# Fitting a nanobody to the loops of Gsl2998

How does a binder grip a surface made mostly of loops, where acidic side chains, exposed backbone and small hydrophobic patches lie close together? Polar groups that give up water need new partners, and nonpolar groups need a close fit. This is the problem posed by a site on the cyanobacterial protein Gsl2998, approached here with a nanobody.

Target sequence: MATIHFEAEGTTAYVMDGTILRDAMLEKRIDLYKGMAKVLNCGGVGQCGTCIVDILSGIEHCSERTPVEDQKLRKKPATYRLACQTLVNGEVRVRSKP

Starting nanobody: QVQLVESGGGSAQPGGSLRLSCAVSGSIDSIVYVGWFRQAPGKQRELVARISKYRGTINYADSVKGRFTISRDNGWNTVYLQSNSLKPEDSAVYYCNVVVIDPRTGALRSYWGQGTQVTVSS

Here is the predicted structure of the unmutated complex.
Amino acid sequence: MATIHFEAEGTTAYVMDGTILRDAMLEKRIDLYKGMAKVLNCGGVGQCGTCIVDILSGIEHCSERTPVEDQKLRKKPATYRLACQTLVNGEVRVRSKP
Amino acid sequence: QVQLVESGGGSAQPGGSLRLSCAVSGSIDSIVYVGWFRQAPGKQRELVARISKYRGTINYADSVKGRFTISRDNGWNTVYLQSNSLKPEDSAVYYCNVVVIDPRTGALRSYWGQGTQVTVSS
């Protein structure tokens, strides 16, 4: 079981191991996109890099970055992930729209 | 599409071994992860082991470290789980999992097998 703490929203999702982080966030109705990024929303497929989150703790419980993430987040700290590219398998704390 | 067929499950005595296999067919060039999950009655599915194809790294659940080994053939057409020193607590349905990235859209997609039962007698 994975436990996802959303710091900005003050809520917690309980999901099965292997869940895509974006799907957990949508289930909890967490807003994934900032202003202009909402206009450029790629439907959560990771092409435009708009579902950025910061893993505040528990990054060892996340799948490793994908090639898409390495490209899109090359100038961001290593704790930054694309929610649509991240699998969760344990306890993590996440800040949306960092 | 990717299709997955598990085999190699069955019964074992405590301390015994089983080798699980997962035949992977379909569009395998876009695989980013392969892995094994398990679900015991009344429990939620849990990760057992995963290989990151892109990173070349392997991750195990703490409960199986040192006892289970995930591997695959060179072509990524078969994924294995060598399950040694089996315990009754390892009794579960084991599912093969493959995660692909859609080359057109970049979206992740999970594929799951039908599962193979592993039963370790007490």

All structures and outcomes here come from computer models, and none has been checked by experiment. Numbering runs sequentially along each chain and follows no antibody scheme.

At the start, the nanobody's CDR1 and CDR2 loops meet the target between Ser63 and Asp70. Its CDR3 reaches target Val45, Gln85 and Leu87, while its framework lies against target Met16, Asp17 and Asn89. Each mutant is compared with the current lead, initially the starting nanobody.

## CDR2 and the acidic patch

What happens with Arg55→Asp in the binder's CDR2?

Prediction: The mutant is a poorer predicted binder. Arg55 rests against target Glu64, hydrogen-bonds to the backbone of Arg65 and forms a salt bridge with Asp70. Aspartate only grazes Glu64, and binder Thr57 loses its hydrogen bond to that residue. A negative charge is probably unwelcome beside these carboxylates.

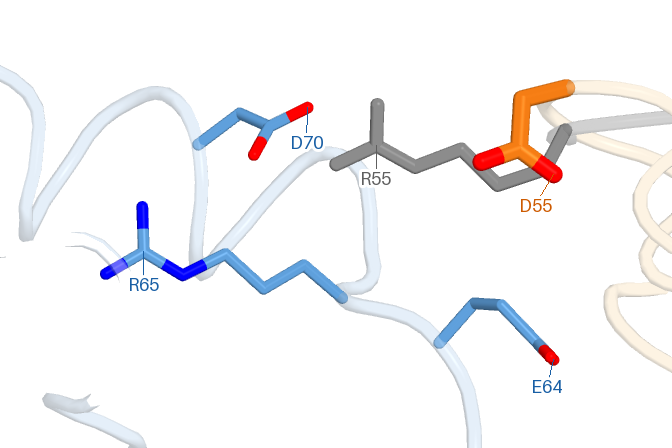
Arg55→Asp near target Glu64, Arg65 and Asp70, with the old side chain gray, the new one orange and target residues blue. Dashes in these pictures mark polar contacts in a single prediction; some don't hold up in repeat predictions, and the text doesn't count them.

What about Arg55→Asn?

Prediction: This is a better predicted binder and becomes the current lead. Asparagine also gives up arginine's contacts and just brushes target Glu64. Binder Asn59 gains a hydrogen bond to the backbone of target Glu60, while Thr57 loses its bond to Glu64 and Thr105 eases off target Val45. Neutrality may explain the advantage over aspartate, but the contacts do not clearly explain the gain over arginine.

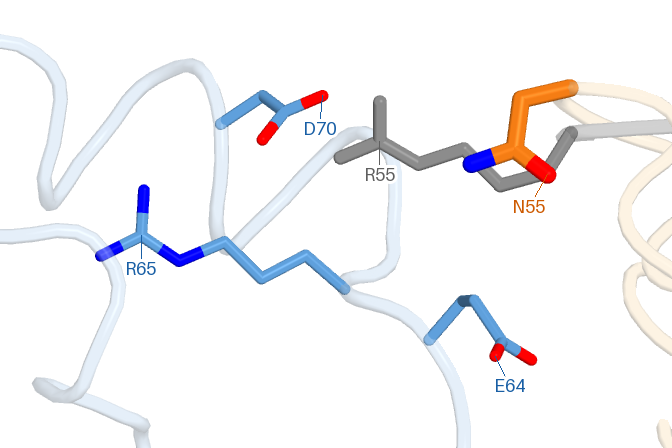
Arg55→Asn beside target Glu64, Arg65 and Asp70.

How does the neighboring mutation Tyr54→Leu fare?

Prediction: It gives a far poorer predicted binder, with no reliable placement on the target. Tyr54 lies against target Thr66, Pro67 and Asp70 and hydrogen-bonds to Asp70. Leucine offers neither a flat ring nor a hydroxyl, and either omission could matter.

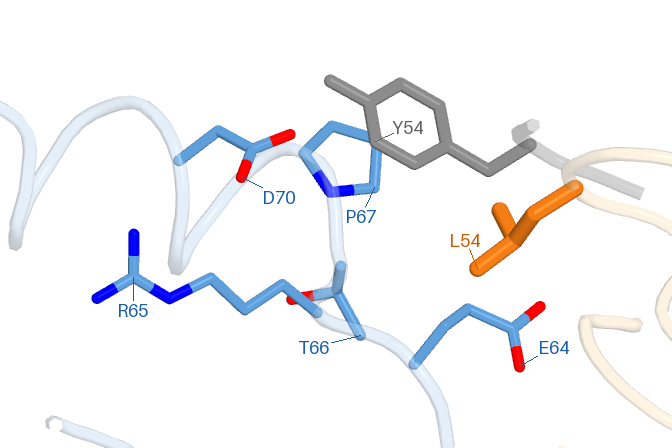
Tyr54→Leu with target Glu64, Arg65, Thr66, Pro67 and Asp70.

What does Thr57→Arg do?

Prediction: The result is a better predicted binder, and Arg57 joins Asn55 in the current lead. Threonine merely touches target Glu64, whereas arginine adds a salt bridge. Binder Asn55 now nestles against Glu64 and hydrogen-bonds to it, although Asn59 loses its bond to target Glu60. Pairing with Glu64's charge is the likely benefit.

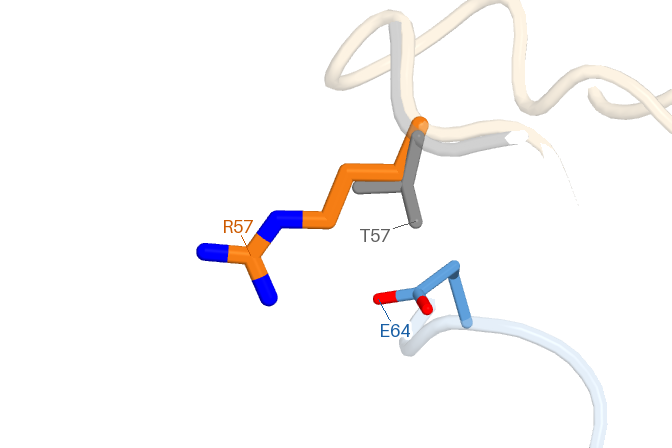
Thr57→Arg next to target Glu64.

How does Asn55→Tyr compare?

Prediction: This mutant is a poorer predicted binder. Tyr55 stays against target Glu64 but trades the hydrogen bond there for one to Asp70, and binder Ser52 picks up a bond to Glu64. Meanwhile, binder Tyr54 loses its hold on Thr66 and Asp70, suggesting that the new ring competes with its neighbor.

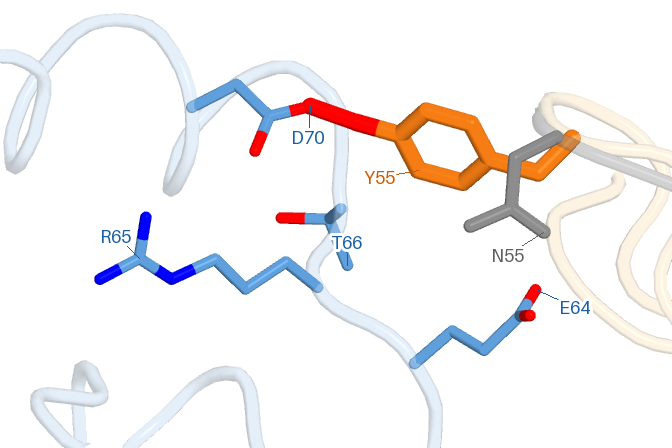
Asn55→Tyr among target Glu64, Arg65, Thr66 and Asp70.

## Across the three CDRs

What follows from combining Tyr54→Trp with Leu108→Asn?

Prediction: The pair makes a far poorer predicted binder, whose position on the target is uncertain. Tryptophan is bulkier than tyrosine and lacks the hydroxyl suited to target Asp70. In CDR3, asparagine replaces a hydrophobic side chain resting on target Gln85. Either mutation, or both, could be responsible.

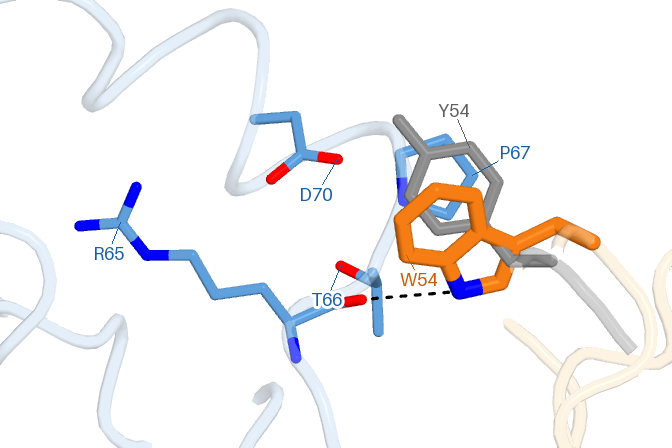
Tyr54→Trp with target Arg65, Thr66, Pro67 and Asp70.

And Tyr33→Thr together with Val99→Ile?

Prediction: A far poorer predicted binder results, and the model finds no convincing complex. In CDR1, Tyr33 contacts target Ser63, Glu64 and Leu87, hydrogen-bonding to Ser63 and the Glu64 backbone. Threonine is probably too short to do the same. In CDR3, Val99 only skims Leu87, but isoleucine's contribution cannot be separated out.

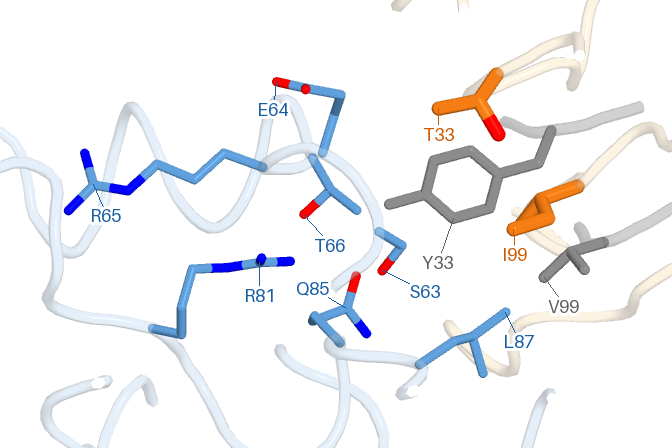
Tyr33→Thr and Val99→Ile near target Ser63, Glu64, Gln85 and Leu87.

What is the effect of Arg50→Val, at the start of CDR2?

Prediction: The mutant is a far poorer predicted binder and has no dependable binding arrangement. Arg50 hydrogen-bonds to target Asn89. Short, branched, nonpolar valine cannot do so and may suit this partly polar spot badly.

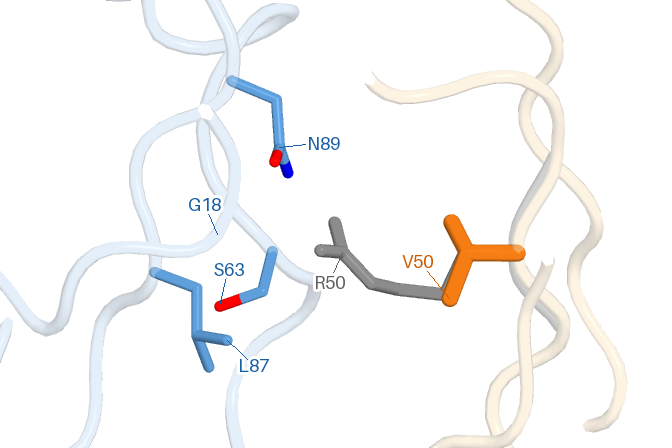
Arg50→Val facing target Gly18, Ser63, Leu87 and Asn89.

How does CDR3 respond to Thr105→Asn plus Leu108→His?

Prediction: Together they yield a far poorer predicted binder that the model cannot place with confidence. Thr105 has only glancing contact with target Val45, while Leu108 sits against Gln85. Both mutants that make position 108 more polar fare badly, which hints at a hydrophobic preference, though each carries another mutation.

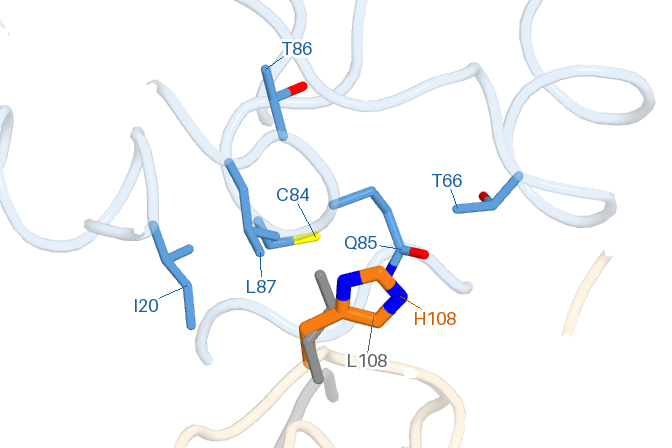
Leu108→His near target Ile20, Cys84, Gln85 and Leu87.

Back in CDR2, what does Tyr54→Lys bring?

Prediction: This is a far poorer predicted binder, again without a trustworthy position on the target. Lysine could in principle pair with target Asp70, but its flexible chain is probably a poor substitute for a ring lying against Thr66 and Pro67.

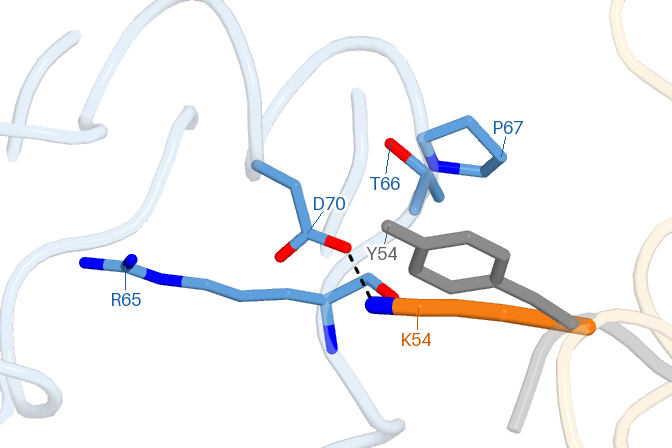
Tyr54→Lys beside target Arg65, Thr66, Pro67 and Asp70.

## CDR3 beside the target's short helix

What happens with Ile101→Leu?

Prediction: The mutant is about as good a predicted binder as the current lead, which stays in place. Isoleucine lightly touches target Val68 and Gln85. Leucine, equal in size but differently branched, settles against Val68 without an evident overall gain.

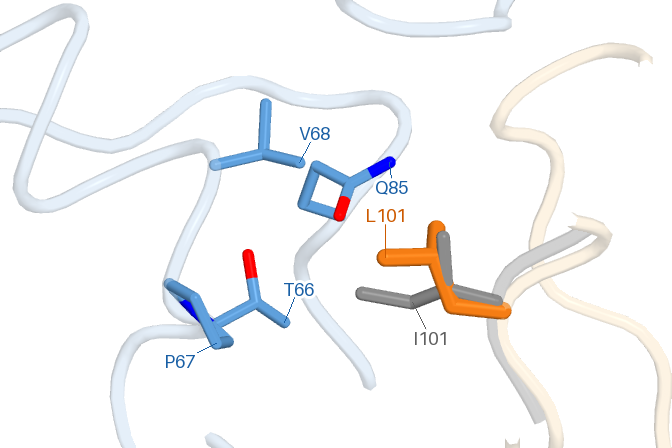
Ile101→Leu near target Thr66, Pro67, Val68 and Gln85.

What happens with Ile101→Val?

Prediction: Valine makes a far poorer predicted binder. It keeps no consistent contact with the target, and binder Asn55 loses its close fit against target Glu64. Reach may matter here, although isoleucine's faint contacts hardly explain so large a drop.

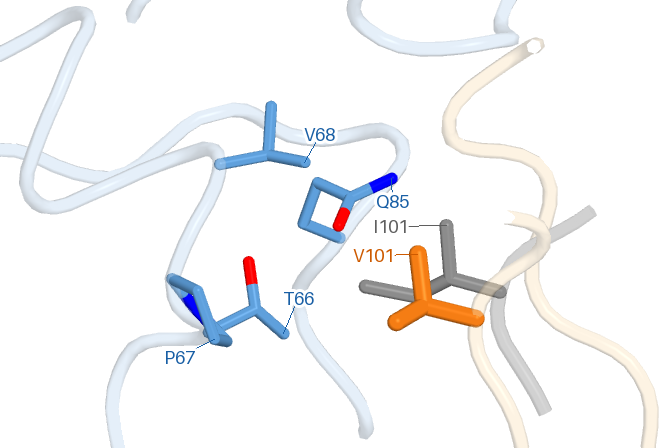
Ile101→Val near target Thr66, Pro67, Val68 and Gln85.

## Around target Asn89, Ser63 and the acidic patch

How do Arg50→Asn and Asn55→Lys perform together?

Prediction: They give a far poorer predicted binder. Asn50 scarcely reaches target Asn89, losing that hydrogen bond. Lys55 remains against target Glu64 but exchanges its hydrogen bond for a salt bridge with Asp70. Binder Tyr33 loses its bond to target Ser63. New contacts from binder Gln44, Arg45 and Ser52 to target Met1, Asp17 and Glu64, respectively, apparently do not compensate.

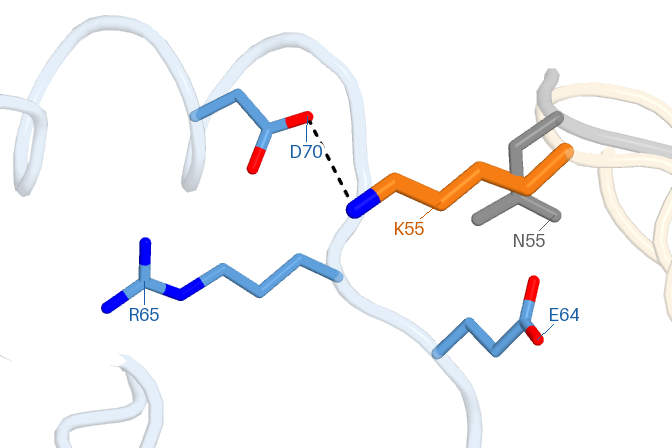
Asn55→Lys with target Glu64, Arg65 and Asp70.

How do Arg50→Gln and Ala107→Gly perform together?

Prediction: This mutant is a better predicted binder, and both mutations enter the current lead. Gln50 also forgoes the hydrogen bond to target Asn89, lying lightly against Ser63, Leu87 and Asn89. In CDR3, position 107 shifts from brushing target Gly44 to brushing Cys84 and Gln85.

Binder Arg45 gains hydrogen bonds to the backbone of target Asp17, and Leu108 bonds backbone to backbone with target Cys84, though Asn55 fits less closely against Glu64. Glycine's flexibility may help CDR3 settle, but neither mutation can be credited alone.

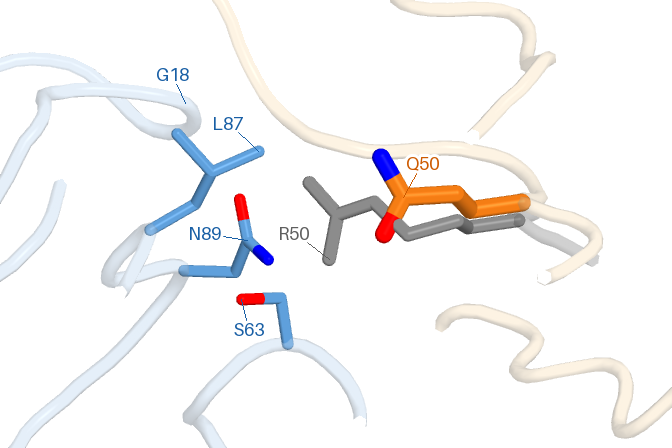
Arg50→Gln facing target Gly18, Ser63, Leu87 and Asn89.

What comes of pairing Tyr33→His with Asn55→Lys?

Prediction: It is neither a clearly better nor a clearly poorer predicted binder, so the current lead is retained. His33 still touches target Ser63 and Glu64 but lacks tyrosine's hydrogen bonds and its contact with Leu87. Lys55 lies against Glu64, hydrogen-bonds to it through its own backbone and forms a salt bridge with Asp70. Binder Arg57 loses its salt bridge with Glu64. Gains and losses may cancel.

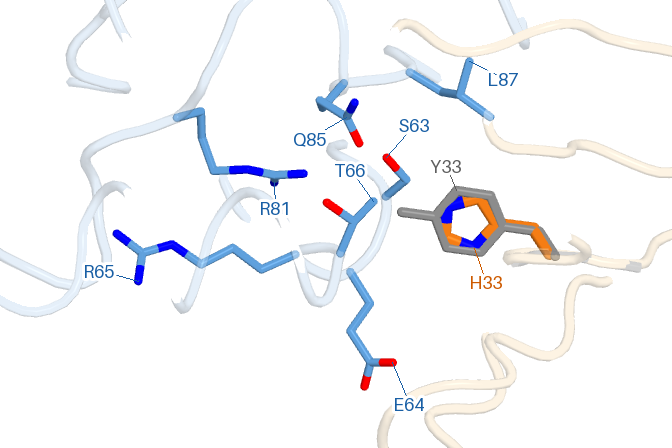
Tyr33→His near target Ser63, Glu64, Gln85 and Leu87.

What does Tyr54→Thr do?

Prediction: The outcome is a far poorer predicted binder. Threonine only grazes target Pro67, leaving tyrosine's contacts with Thr66 and Asp70 unfilled, and binder Tyr33 draws back from target Glu64. A hydroxyl on so short a side chain seems unable to replace one carried on a ring.

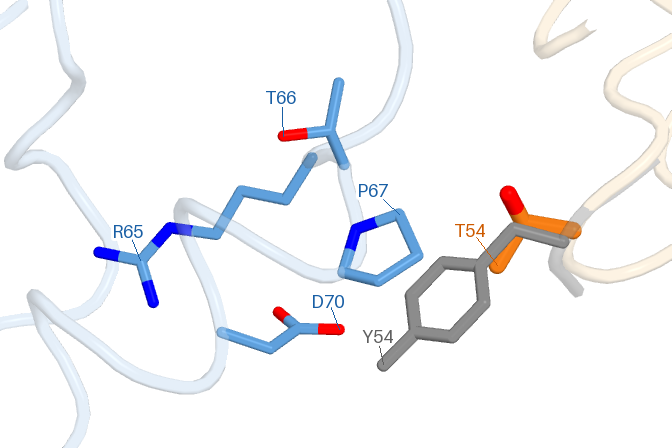
Tyr54→Thr with target Arg65, Thr66, Pro67 and Asp70.

## The whole interface

The best design carries Arg50→Gln, Arg55→Asn, Thr57→Arg and Ala107→Gly. It is a far better predicted binder than the starting nanobody, and its interface is modelled with confidence.

Final nanobody: QVQLVESGGGSAQPGGSLRLSCAVSGSIDSIVYVGWFRQAPGKQRELVAQISKYNGRINYADSVKGRFTISRDNGWNTVYLQSNSLKPEDSAVYYCNVVVIDPRTGGLRSYWGQGTQVTVSS

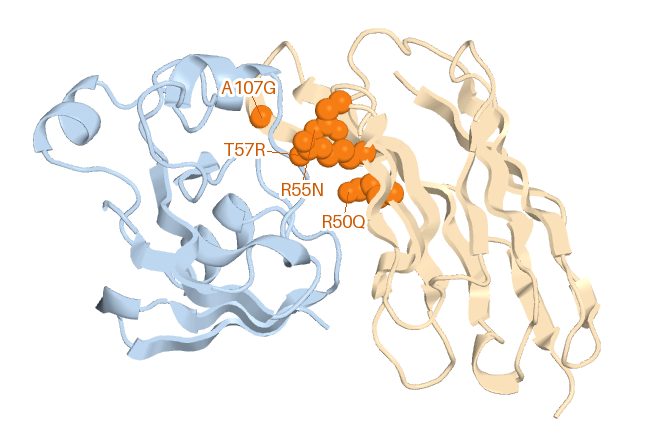
The final complex, with the target pale blue, the binder pale orange and side chains that differ from the start as orange spheres.

What does this target want from a binder? The predictions favor tyrosine at binder position 54, covering target Thr66 and Pro67 while bonding to Asp70. Around target Glu64, they favor arginine at 57 and a neutral amide at 55. Tyr33 bridges target Ser63, Glu64 and Leu87, although histidine is tolerated there alongside Lys55.

In CDR3, the predictions favor isoleucine or leucine at 101 and probably a hydrophobic residue at 108, where leucine meets target Ile20, Gln85 and Leu87. Gln50 and Gly107 are favored as a pair. Backbone hydrogen bonds complete the modelled interface, joining CDR3 to target Cys84 and Gln85, and framework Arg45 and Leu47 to target Asp17.

The predictions argue against replacing Tyr54, putting aspartate or tyrosine at 55, and using valine at 50 or 101. They also caution against chasing salt bridges alone, since the favored design gives up the one from position 55 to target Asp70.